Biochemist: The target is a DUF4279 domain-containing protein from an unclassified Microbulbifer, possibly one domain of it: MSDHQTYAYFYARDFECSPESISKVLEIEPTHFWCKGERWGPNNIRERKENFWSYRTSESSDDYYTNVHFKELLGLLESRKDKLAQLPIGARIGITYVPTCYYPNVAVILEKELLQRVVALGLALDFDIYSLVSSDE

The starting design is a 70-residue minibinder: FIILILGGFTVEKVDIENDDDPNTTRMTVTLRYGDVTIIVRVRIRRFRRADRALAEEYREERREGDDDDF

Co-folded model of the target and the binder:
Amino acid sequence: MSDHQTYAYFYARDFECSPESISKVLEIEPTHFWCKGERWGPNNIRERKENFWSYRTSESSDDYYTNVHFKELLGLLESRKDKLAQLPIGARIGITYVPTCYYPNVAVILEKELLQRVVALGLALDFDIYSLVSSDE
Amino acid sequence: FIILILGGFTVEKVDIENDDDPNTTRMTVTLRYGDVTIIVRVRIRRFRRADRALAEEYREERREGDDDDF
């Protein structure tokens, strides 16, 4: 039995306007955003290096095969295709998939149809994989 | 091992990159279907299962726009 935890997020980076402007253009409430220069982390010692805007999918799922996260994000973004074109010139948009894998023999599958939709929207694609392989299992 | 299956596209190139952290693998996978090319960036960070709580804390702190670019 898997106890994997997965999520994905759509993001915008490399824009100069306020993150709130991204929200207005897309008509999407972000889950996270920040401005370049904002302090964060323990005792506010870290500084954000760039403006950032993102929308994270719902709570995690153990369903690696259907990539429920991609279906959610692509559905949302396709409904706003014309609005994506109105984002600031230079903005970099993409999807990052973040699985946490607790077993050594885990496959992460993204079907052709979903890949074609990512390309059609002009999205970058990133996999940020956390692997917790252990002998004490 | 973790298997990435990016269906329907042909793998044209895989570039494995060095990382200062020996437990992190970075790679760029170039996929092609007809005239369409997509570049997928992959970062695999390995933790021991005993460190699960620490790994999940790290993930929550750094998920969604940590300062590291792929």

How does it sit?

Structural biologist: Binder strand 1 pairs with target V106 to K112, and strand 4 with target L125 to V133. Binder F9 lies against the target helix around L115, while helix 1 covers target Y130 and L132. All structures and binding changes here are computed from modelled interfaces, not measured.

Biochemist: What does F9M/R41Q do?

Structural biologist: It ranks level with the start, which remains the current lead. In the loop after strand 1, methionine keeps target L115 but lets go of K112 and Q116. On strand 4, glutamine removes a like-charge approach to target R92 but loses backbone pairing with L125.

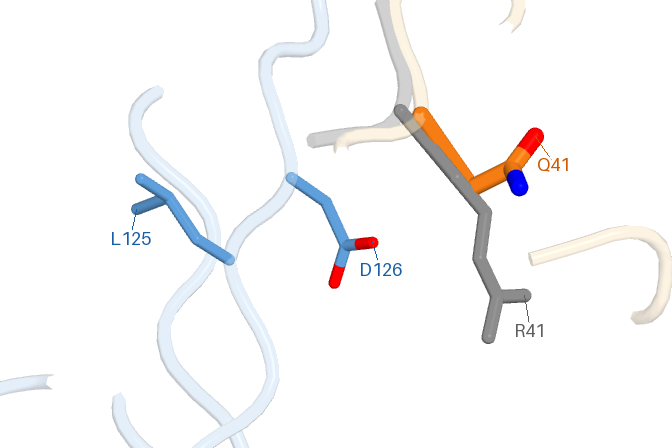
R41Q near target L125 and D126, with the old side chain gray, the new one orange and target residues blue. Here and below, any dashes link polar atoms that lie close in one sampled model; only those that persist from model to model count as bonds in the text.

Biochemist: And V40K/F70Y?

Structural biologist: A large predicted loss, with no reliable binding pose. Binder V40, on strand 4, rested against target L125 and F127, and terminal F70 against D126 to D128. Burying a charge among hydrophobic residues is the likely problem, though the mutations aren't separated.

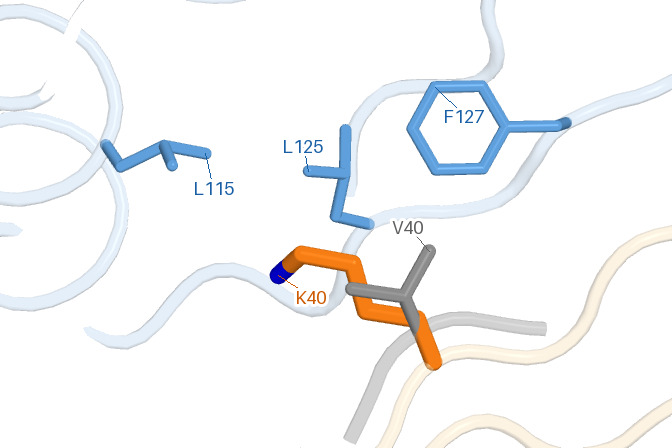
V40K near target L115, L125 and F127.

Biochemist: How about I38L/R52Y?

Structural biologist: The ranking hardly moves. Leucine on strand 4 keeps isoleucine's contacts with target V119 and L125. In helix 1, tyrosine trades arginine's hydrogen bond to target Y102 for one to the L132 backbone, plausibly an even exchange.

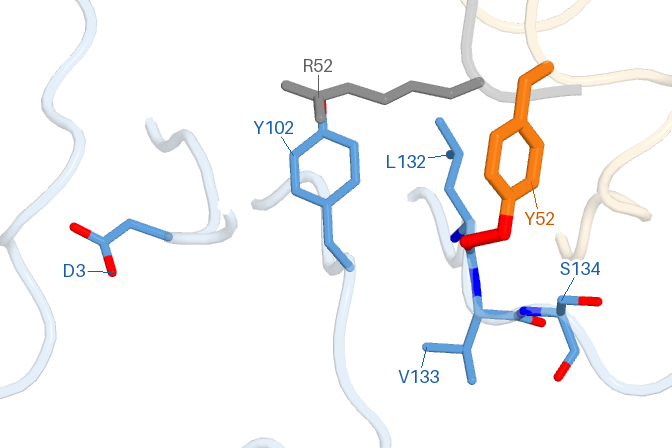
R52Y near target Y102 and L132.

Biochemist: What about L31F/R41L/R43Q/R59V?

Structural biologist: No predicted change to speak of. Binder F31, on strand 3, loses a faint touch on target L115, and L41 meets D126. On strand 4, Q43 replaces a salt bridge to target D128 with a hydrogen bond. Helix residue V59 retains only target Y130, so arginine's bonds to Q5 and T100 look dispensable here.

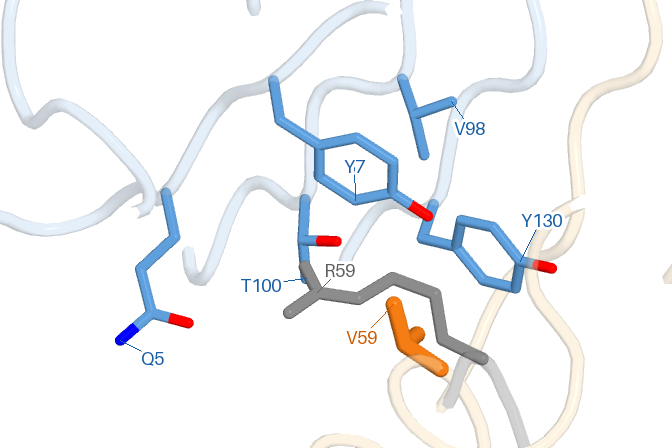
R59V near target Q5, T100 and Y130.

Biochemist: R41V/R49M?

Structural biologist: It ranks alongside the current lead. Binder V41 keeps backbone pairing with target F127 but not L125. Just past strand 4, methionine settles against target Y102 and L132, which arginine only grazed, and pairs with V133. Salt bridges lost elsewhere may offset that.

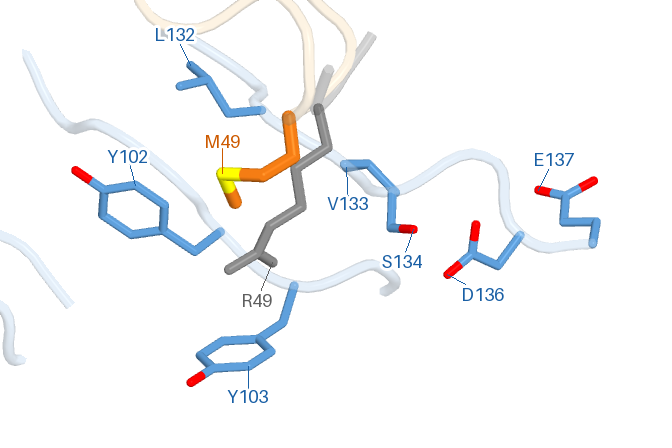
R49M near target Y102, L132 and V133.

Biochemist: How does I44V/R46L/R63Q fare?

Structural biologist: It is neutral in silico. On strand 4, the smaller valine still reaches target I129, and position 46 still only skims S131. Binder Q63, after helix 1, makes a new contact with target R56, to no evident benefit.

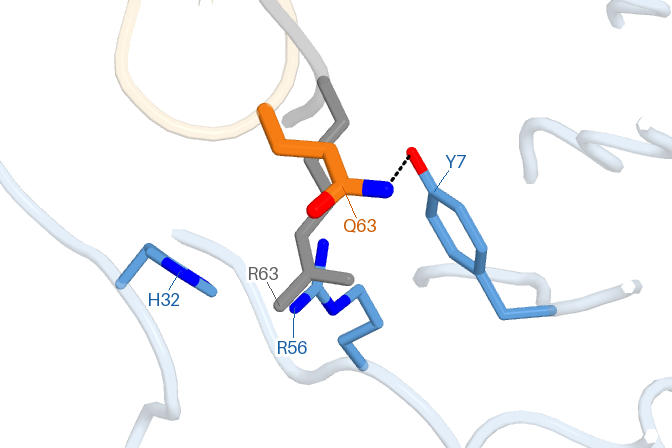
R63Q near target Y7, H32 and R56.

Biochemist: And F9N/Y33R/R52W?

Structural biologist: Predicted binding is essentially unchanged. Binder N9 nearly leaves the target helix. On strand 3, R33 exchanges a hydrogen bond to target K112 for a like-charge pairing, though it also touches Q116. Binder W52 covers target Y102 and L132 without arginine's hydrogen bond. The contacts don't explain why these losses are tolerated.

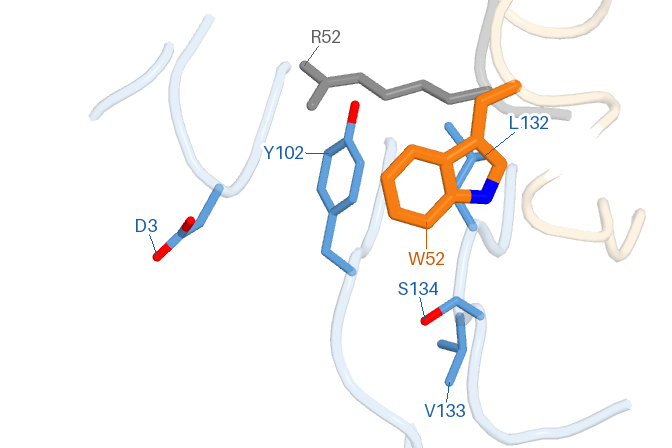
R52W near target Y102 and L132.

Biochemist: What happens with F9W/D66F?

Structural biologist: This variant outperforms the start in silico and becomes the current lead. Tryptophan keeps phenylalanine's contacts with target K112, L115 and Q116, and adds a hydrogen bond to the K112 backbone. In the binder's tail, F66 lies against target D128, where aspartate had no lasting contact. The pose also shifts, so neither mutation earns sole credit.

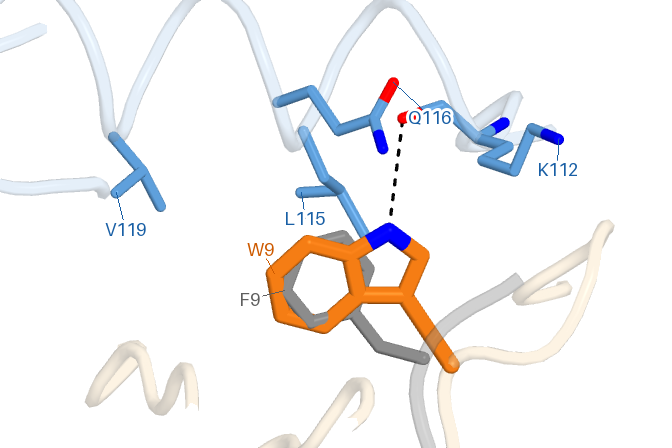
F9W near target K112, L115, Q116 and V119.

Biochemist: On that background, I2V/R43L/R49Q?

Structural biologist: A predicted gain, and it takes over as the current lead. Binder V2 preserves strand 1's pairing with target V106 and V108. Binder L43 gives up the salt bridge to target D128 but keeps its backbone bonds. Binder Q49 turns a glancing contact into a hydrogen bond to the target Y102 backbone and packing against L132, which may contribute.

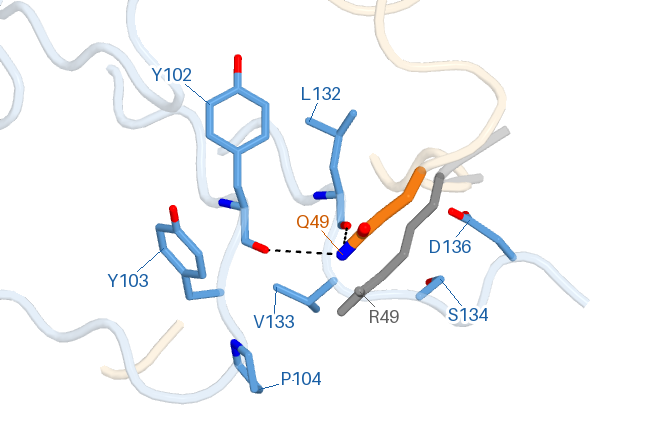
R49Q near target Y102 and L132.

Biochemist: What of I38Y/L43Y/F66N?

Structural biologist: It ties with the current lead and isn't kept. Binder Y38 extends from target V119 to hydrogen-bond with the L123 and L125 backbone, while Y43 keeps the strand pairing. Binder N66 abandons target T96 and D126 to D128 for H32 and R48. Gains and losses may cancel.

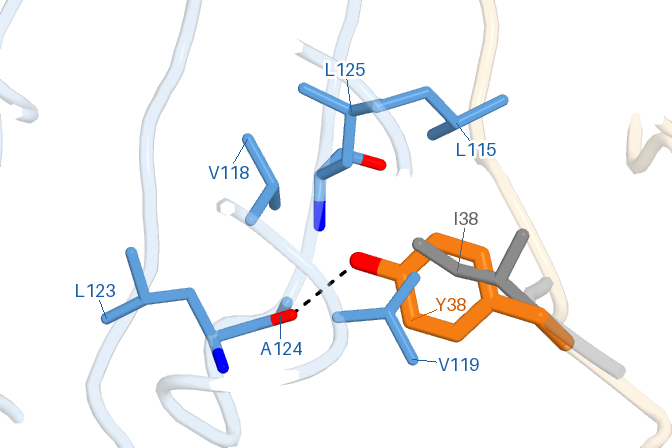
I38Y near target V119, L123 and L125.

Biochemist: F1G/Y33R/E64Y/D67N?

Structural biologist: It is predicted to improve binding and becomes the current lead. In the tail, Y64 gives up glutamate's salt bridge to target R56 but spreads across Y7, Y9, H32, W34 and F52, an aromatic patch that should suit a ring. Binder N67 replaces salt bridges to target R13 and R92 with a hydrogen bond to R13, and escapes the negative E50.

Binder G1 sheds phenylalanine's packing and pairs with target V106 as strand 1 shifts register. Binder R33 again sits unfavorably near target K112, so not every mutation need be helping.

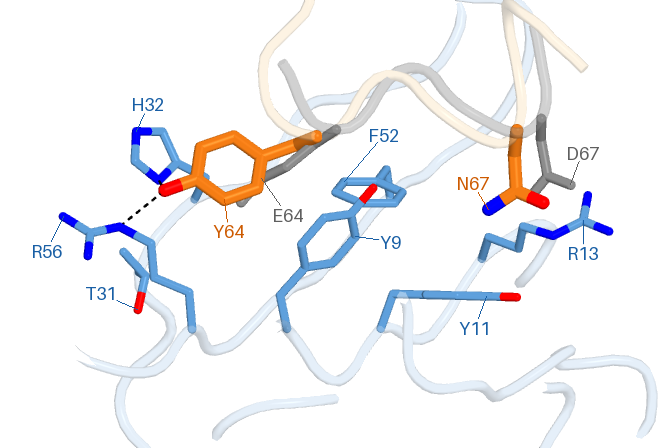
E64Y and D67N near target Y9, R13, H32, F52 and R56.

Biochemist: How does V40L/A55P/E61I/R62K compare?

Structural biologist: It ranks lower than the current lead. Binder L40 loses target L110. In helix 1, P55 loses target L132, and proline may distort the helix. Binder I61 trades a salt bridge to target R46 for contact with W40, while K62 moves from W40 toward T100 and Y130.

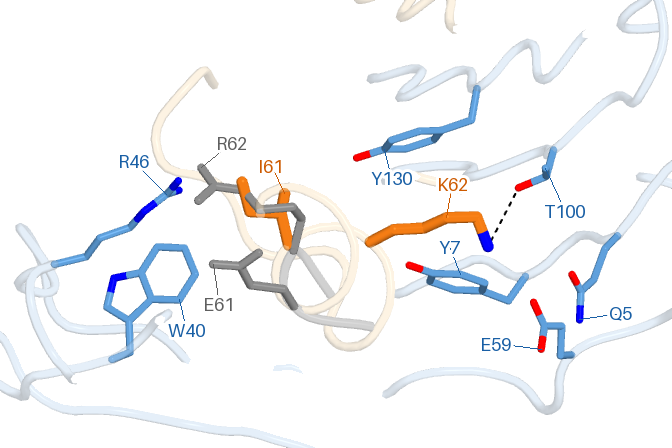
R62K and E61I near target W40, R46, T100 and Y130.

Biochemist: And I5L/R33S/R45W?

Structural biologist: It is expected to hurt badly. Binder L5 keeps strand 1's contacts, and S33 removes the like charge beside target K112. On strand 4, W45 still lies against target Y130 but loses the hydrogen bond to it, and the D128 salt bridge becomes a hydrogen bond. Losing arginine is a plausible, unisolated cause.

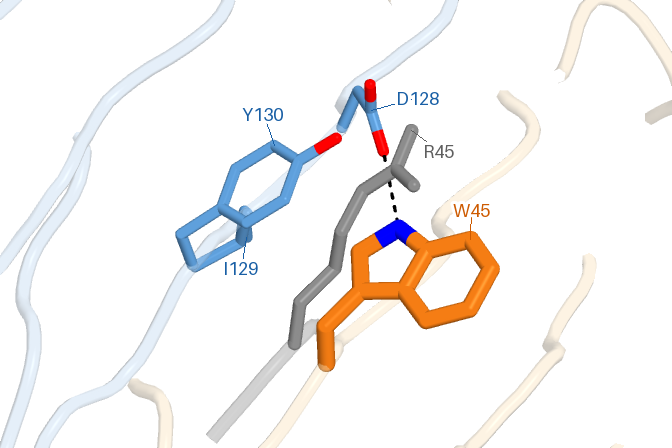
R45W near target D128, I129 and Y130.

Biochemist: What about I3T/K13R/R46F/R63P?

Structural biologist: This one underperforms in silico. Binder T3 keeps strand 1's pairing but loses packing against target N105, and position 13, on strand 2, stays off the interface. Binder F46 gains target S131 and V133, and P63 makes a backbone hydrogen bond to target Y7. No single culprit stands out.

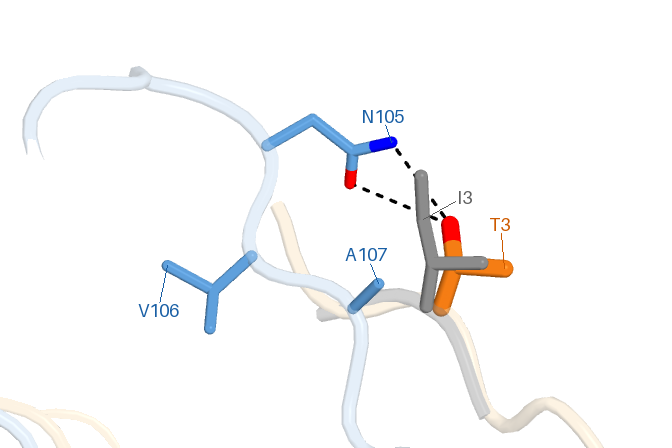
I3T near target N105, V106 and A107.

Biochemist: T28I/R62Y?

Structural biologist: A predicted loss. Position 28, on strand 3, makes no lasting target contact either way. Binder Y62 keeps target W40 and replaces charge repulsion with packing against target R46, which looks favorable. However, binder G7 and W9 both lose target K112, which may matter more.

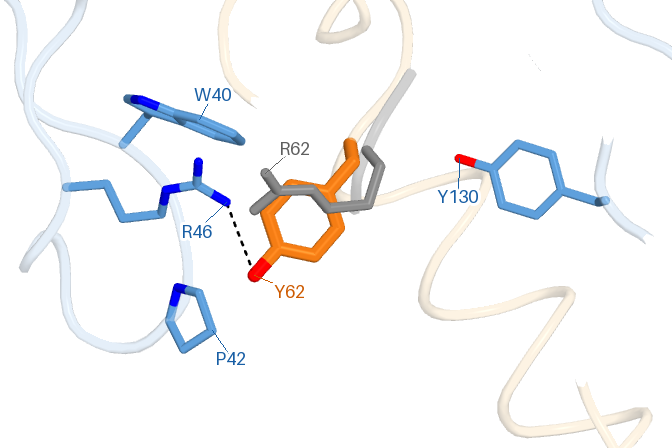
R62Y near target W40 and R46.

Biochemist: How does I5W/I38S/Q49Y/E61M do?

Structural biologist: It is predicted to impair binding. Binder W5 keeps isoleucine's contacts, and Y49 adds packing against target Y102 and L132. But the small, polar S38 largely withdraws from target V118 and V119, and M61 loses the salt bridge to target R46. Those losses probably outweigh the addition.

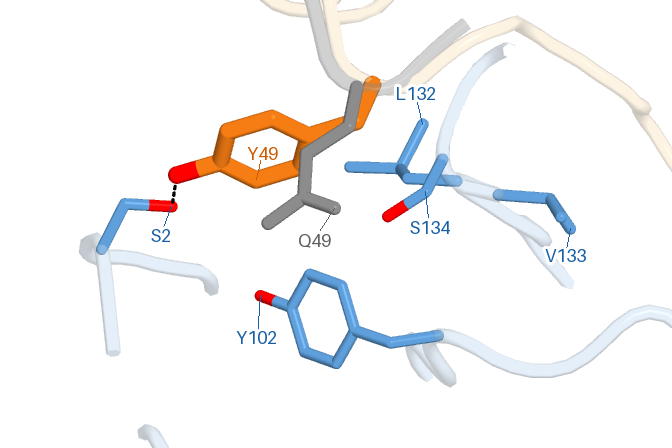
Q49Y near target S2, Y102 and L132.

Biochemist: And G7R/R46F?

Structural biologist: It ranks far lower. At the end of strand 1, arginine keeps glycine's backbone bonds and adds a salt bridge to target E111, while binder F46 again contacts target S131 and V133. Binder W9 and I38 loosen on the target helix, but the contacts don't explain so large a drop.

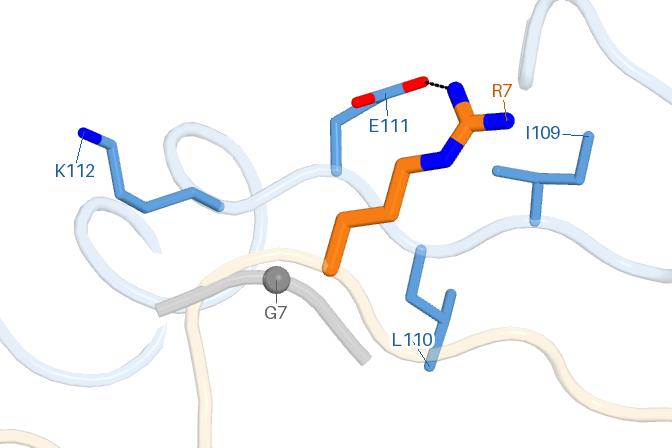
G7R near target I109, E111 and K112.

Biochemist: What does R46F/E60R give?

Structural biologist: It underperforms sharply in silico. Binder F46 contacts target S131, and helix residue R60 just brushes target R56, where glutamate made no lasting contact. Neighboring binder E61 loses its salt bridge to target R46. Every variant containing R46F ranks lower, which makes it suspect, although it never appears alone and leucine there was tolerated.

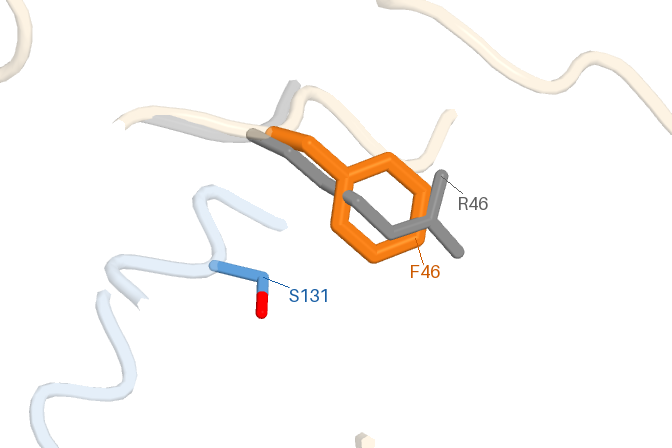
R46F near target S131.

Biochemist: Which design comes out best overall?

Structural biologist: The current lead, carrying F1G/I2V/F9W/Y33R/R43L/R49Q/E64Y/D66F/D67N. It ranks far higher than the start, with a confidently predicted interface: GVILILGGWTVEKVDIENDDDPNTTRMTVTLRRGDVTIIVRVLIRRFRQADRALAEEYREERRYGFNDDF

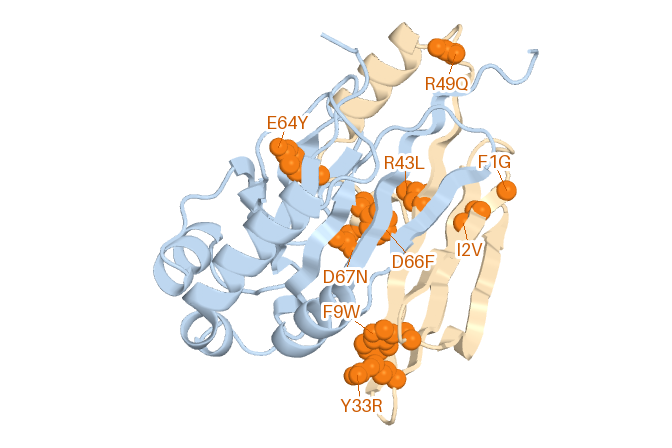
The whole final complex, with the target pale blue, the binder pale orange and side chains that differ from the start as orange spheres.

Biochemist: So what does this target want from a binder?

Structural biologist: The predictions favor backbone pairing along both target strands, V106 to K112 and L125 to V133, backed by hydrophobic side chains at binder positions 3 to 6, 38, 40, 42 and 44. They favor tryptophan at 9 against the target helix, tyrosine at 64 in the aromatic patch, and arginine at 45 beside target D128 and Y130. Binder positions 41, 43 and 52 accept varied side chains.

Since mutations always come in groups, the warnings are inferences. The predictions argue against a charge at binder position 40, a small polar residue at 38, proline in helix 1, phenylalanine at 46, and replacing G7 or R45 with something bulkier.